# Shaping a minibinder against a DUF3768 protein

A proline on a helix, beside a strand whose backbone is open to pairing, marks this site on the DUF3768 domain-containing protein from Mesorhizobium.

Target sequence: MSRALDGTVIKTRSLNDDLRIHRLGGSIVITSGISALGPSTVRDIISAITAFDGFTSENDPYGEHDCAVMTVSEMKIIWKIDYYDLSRRYHSPGPSDRNVTSRVMTIMRAGEY

Starting minibinder, 76 residues: MKKPIVEVIDLDIDVSGKSIEELKKEALEILKERGYKNIPAEALKVEENEDDVVFTFEQESDDPNEERHIMVFIPK

Structure prediction before any mutation:
Amino acid sequence: MSRALDGTVIKTRSLNDDLRIHRLGGSIVITSGISALGPSTVRDIISAITAFDGFTSENDPYGEHDCAVMTVSEMKIIWKIDYYDLSRRYHSPGPSDRNVTSRVMTIMRAGEY
Amino acid sequence: MKKPIVEVIDLDIDVSGKSIEELKKEALEILKERGYKNIPAEALKVEENEDDVVFTFEQESDDPNEERHIMVFIPK
């Protein structure tokens, strides 16, 4: 791993953290497997994702803070941030540029992945 | 077997002295201000919990093979 992260990666990480921690700059969506657990459990899962600090060079080798596998209330979940263009039809042309990116965090049960 | 995608939104609405219907109307107005279009006024589901009120609304999707909902959390 490089001693310093690429400036584009640092900016992308910052935008991903804004969405994950502060609910800013993107949308949070859940699959039916998560929504079926009920709103109290959904809130607990989202709070756990907000509080997550377990990124390592092994599980986050590019440093983007864009996905993780976690256990919440004895349930294994996966969350992942995807970068779309503003139409949400194609990949973003520049994930570090919020003006051309529609950032979406999807939360799912591990068995749905 | 079509499974809905559910968008999750927290709204900071003062719940004091308001009925469920009043909270729903305020939530819909805020969603409209945030650019959500054509949300039916009747919620698919309403849940009153100890810590919040939760509305689930139907949301239009540009993909006809996709069903979308909005789950709105209003903390007490």

All structures and binding outcomes here are computer predictions, not measurements. Each design is made from, and compared with, the best one so far, called the working design.

## The paired strands and the neighboring helix

Q: What does V6S do in the binder's first strand?

A: Predicted affinity increases, and this becomes the working design. Like valine, Ser6 lies against target Ile30 and shares a backbone hydrogen bond with it. These unchanged contacts do not explain the gain.

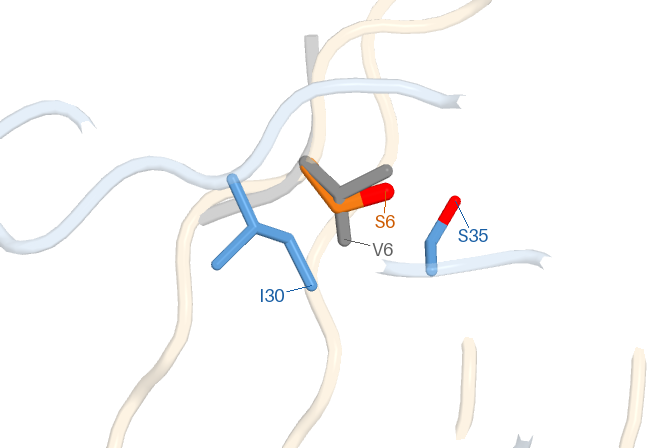
V6S beside target Ile30 and Ser35, with the old side chain gray, the new one orange and target residues blue. Each close-up shows one of several predicted models, with close polar atoms joined by dashes; the description keeps to bonds found in a majority of the models.

Q: How does P4N+V8W, in the same strand, fare?

A: The pair is predicted to bind more weakly. Asn4 keeps the backbone bond to target Ser32 but loses proline's packing there. Tryptophan at position 8 keeps the backbone bond to target Ile28 and contact with Ile46, but leans on Arg23 and Ile28 instead of Ile30. Binder Ile5 also leaves target Val29. Either change could be responsible.

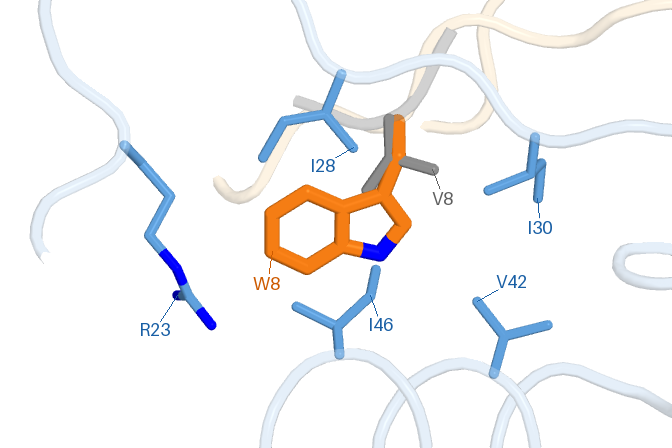
V8W among target Arg23, Ile28, Ile30, Val42 and Ile46.

Q: What about P4E+R68Y, in the first and fourth strands?

A: Predicted affinity is about the same, so the working design stays. Glu4 retains both contacts with target Ser32 and adds a hydrogen bond to Ser35. Tyr68 removes a positive charge near target Arg88 but finds no lasting partner. Both look chemically helpful, yet together they bring no clear gain.

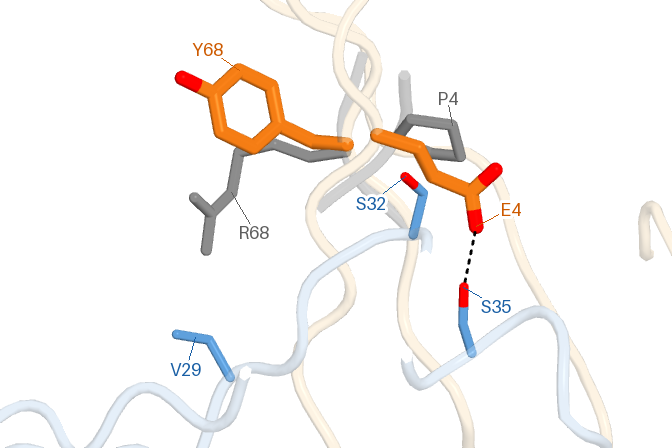
P4E+R68Y, shown with target Val29, Ser32 and Ser35.

Q: What happens with F73H in the fourth strand?

A: Predicted affinity is far lower. Binder Phe73 covers Pro39 and Val42 on the target helix, whereas histidine only grazes Arg43. The smaller, more polar ring probably suits this hydrophobic patch poorly.

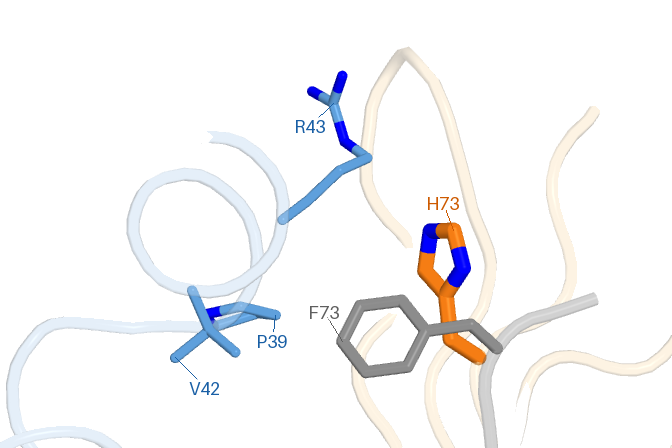
F73H facing target Pro39, Val42 and Arg43.

## Along the binder's first strand

Q: What is the effect of P4N+S6I?

A: The calculation disfavors it. Ile6 keeps serine's contacts with target Ile30 and also reaches Ser35. Asn4 hydrogen-bonds to target Ser32, but proline's packing and backbone pairing are gone. This design alone cannot separate the two changes.

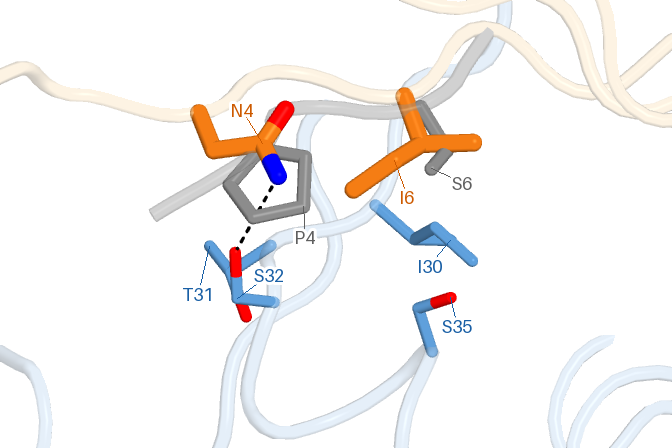
P4N+S6I alongside target Ile30, Thr31, Ser32 and Ser35.

Q: How does I5V compare?

A: Predicted affinity decreases. Binder Ile5 spans target Val29 and Thr31, while valine, one carbon smaller, reaches only Val29. The extra reach appears to matter.

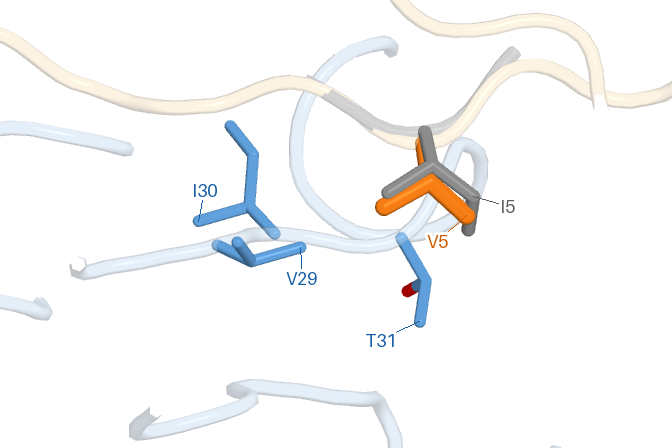
I5V opposite target Val29, Ile30 and Thr31.

Q: What comes of S6G+E47A, which also involves the second strand?

A: The predicted effect is strongly negative. Gly6 keeps the backbone bond to target Ile30 but has no side chain to rest on it, and Ala47 gives up glutamate's contact with target Pro39. Binder Ile5 loses target Val29, and new contacts with the target helix do not compensate. Glycine may loosen the strand, though neither change is tested alone.

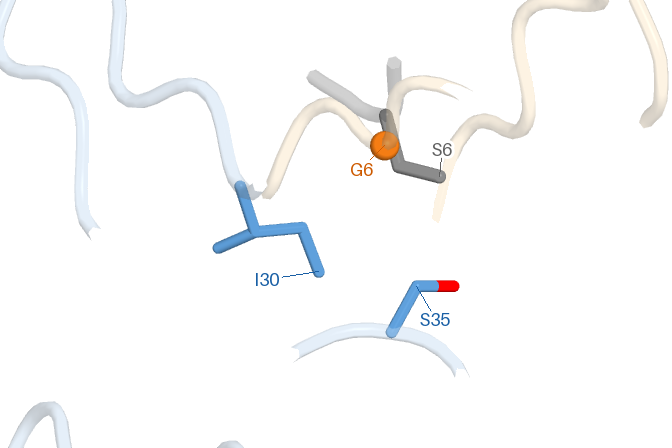
S6G near target Ile30 and Ser35.

Q: And I5S?

A: It is predicted to bind more weakly. Serine merely brushes target Val29 and Ile30, where isoleucine sits firmly against Val29 and Thr31. As with valine, a smaller side chain seems to cover too little of the target strand.

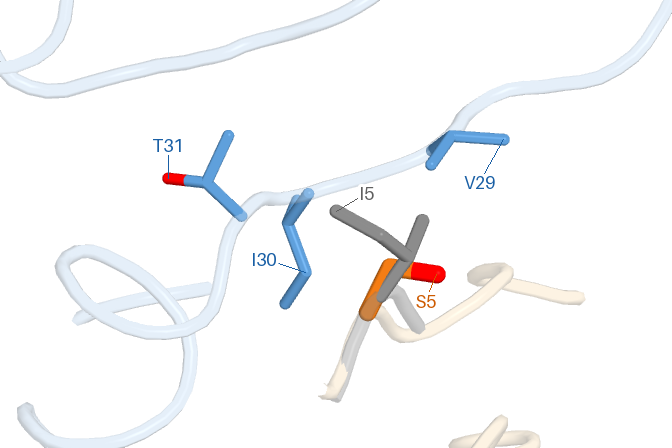
I5S with target Val29, Ile30 and Thr31.

Q: What does S6I do by itself?

A: Predicted affinity is essentially unchanged, and Ser6 stays. Isoleucine preserves the contacts with target Ile30 and adds Ser32 and Ser35 without evident benefit. This points to Asn4 as the likely liability in P4N+S6I. It also argues against a simple preference for polarity at position 6.

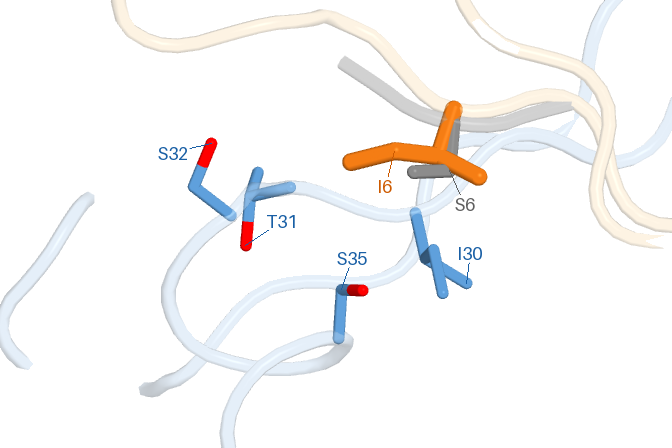
S6I beside target Ile30, Thr31, Ser32 and Ser35.

Q: How does S6R fare at the same position?

A: It is predicted to bind much more weakly. Arginine holds on to target Ile30 and gains packing and a hydrogen bond at Ser35. However, binder Pro4 loses its backbone bond to target Ser32, and binder Ile5 leaves target Val29. Accommodating the long, charged side chain may disturb the neighboring strand pairing.

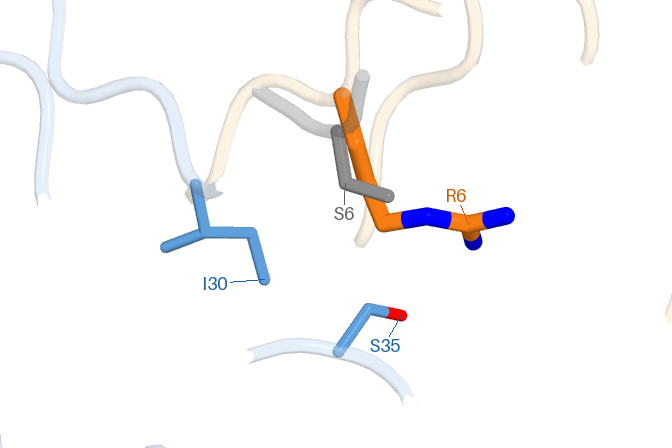
S6R next to target Ile30 and Ser35.

Q: What follows from P4L+D10E?

A: The pair is predicted to bind more tightly and joins Ser6 in the working design. Leu4 preserves proline's backbone bond and packing with target Ser32. Binder Asp10 only skims target Arg23 in the preceding working design, whereas the longer Glu10 forms a salt bridge with it. Glutamate's reach may help, as may leucine's better fit to strand geometry, but the credit cannot be divided.

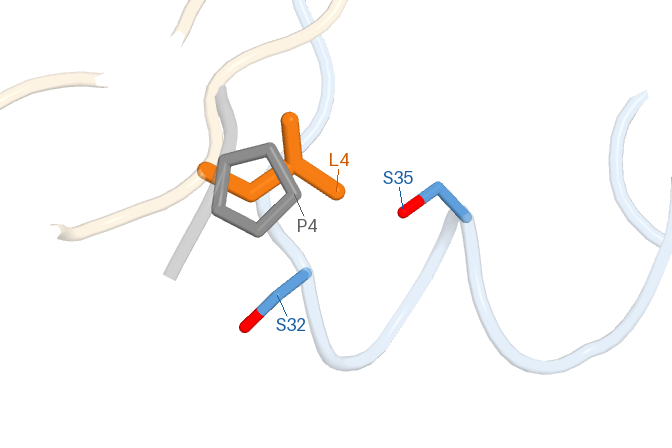
P4L beside target Ser32 and Ser35.

Q: What is the result of I9V?

A: The predicted effect is neutral, so Ile9 remains. Neither side chain makes a lasting contact with the target, which probably explains the indifference.

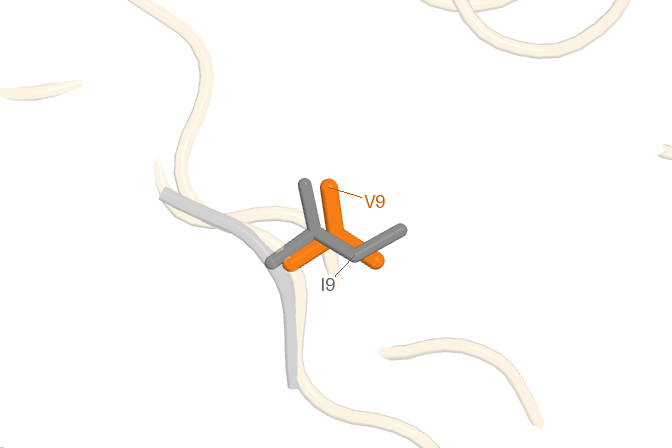
I9V, with no target residue near enough to be drawn.

## Around the target's arginines and helix

Q: What does E10Q+F73R do?

A: Predicted affinity decreases sharply, and the binder cannot be placed reliably, so its new contacts are unknown. The changes remove the charge that pairs with target Arg23 and the ring that covers Pro39 and Val42. The F73H result makes position 73 a plausible cause, but Gln10 may contribute.

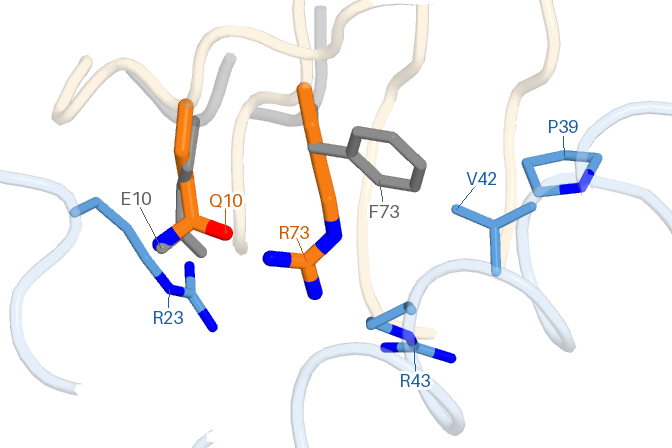
E10Q+F73R laid onto the working design's pose, with target Arg23, Pro39, Val42 and Arg43.

Q: How about E7R in the first strand?

A: It is strongly disfavored by the calculation. Binder Glu7 hydrogen-bonds to target Ser27 and lies against Val29. Arginine keeps a bond to Ser27 but leaves Val29 and brings positive charge near target Arg88, while binder Ile5 loses target Thr31. Repulsion and lost packing probably both count, even though binder Glu67 now pairs with Arg88.

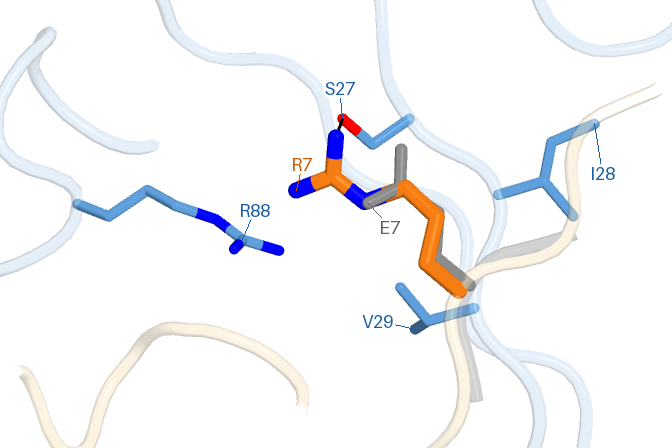
E7R among target Ser27, Ile28, Val29 and Arg88.

Q: Where does L4A+I5L lead?

A: Predicted affinity is lower. Ala4 keeps the backbone bond to target Ser32 but loses leucine's packing. Leu5 still spans target Val29 and Thr31, although binder Glu7 slips off Val29. Either the smaller residue at position 4 or the altered branching at position 5 could account for this.

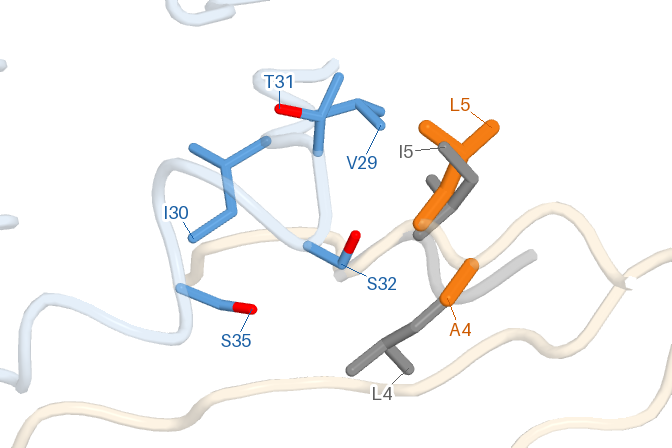
L4A+I5L along target Val29, Ile30, Thr31, Ser32 and Ser35.

Q: What happens with E47D in the second strand?

A: Predicted affinity is higher, and the change enters the working design. Aspartate offers the same charge on a shorter side chain and, like glutamate, rests against target Pro39. That shared contact leaves the improvement unexplained.

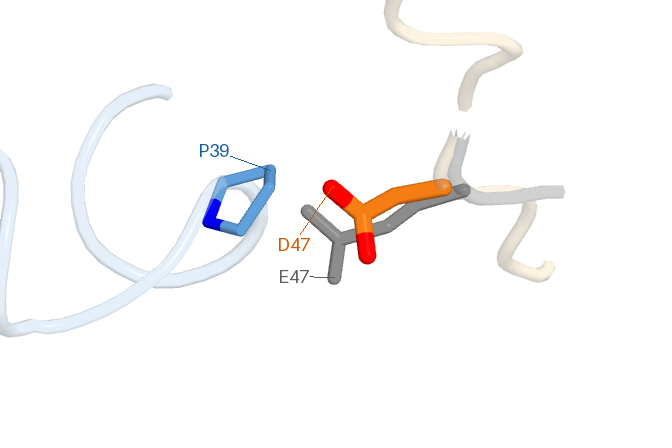
E47D against target Pro39.

## The whole interface

The best design overall carries P4L+V6S+D10E+E47D and is predicted to bind much more tightly than the start, with a confidently modelled interface.

Final sequence: MKKLISEVIELDIDVSGKSIEELKKEALEILKERGYKNIPAEALKVDENEDDVVFTFEQESDDPNEERHIMVFIPK

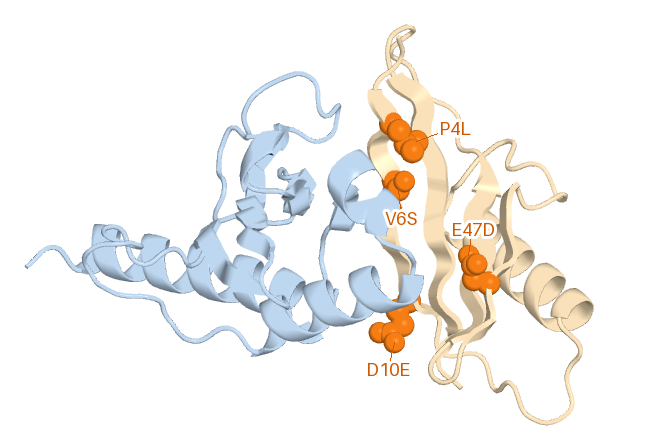
The final complex, with the target pale blue, the binder pale orange and side chains that differ from the start as orange spheres.

The predictions favor a binder that pairs strand to strand, with backbone bonds from its positions 4, 6 and 8 to target Ser32, Ile30 and Ile28. Position 4 does best with a side chain that also nestles against Ser32, as leucine does. Position 5 favors isoleucine across target Val29 and Thr31, and position 6 accepts serine or isoleucine. Binder Glu7 suits the area around target Ser27 and Arg88, while the compact binder Val8 meets target Ile30 and Ile46.

At the target helix, the calculation favors a hydrophobic ring, binder Phe73, over Pro39 and Val42, and the shorter acid at position 47. Binder Val54 and Met71 also touch Pro39, though neither is varied. In the final model, binder Glu10 and Asp52 both form salt bridges with target Arg43, so Glu10's earlier pairing with Arg23 is not fixed.

The predictions argue against shrinking binder Ile5, placing arginine at position 6 or 7, and putting a polar residue in place of Phe73. Asparagine or alanine at position 4, glycine at 6, tryptophan at 8 and alanine at 47 also warrant caution, though each appears only alongside another change.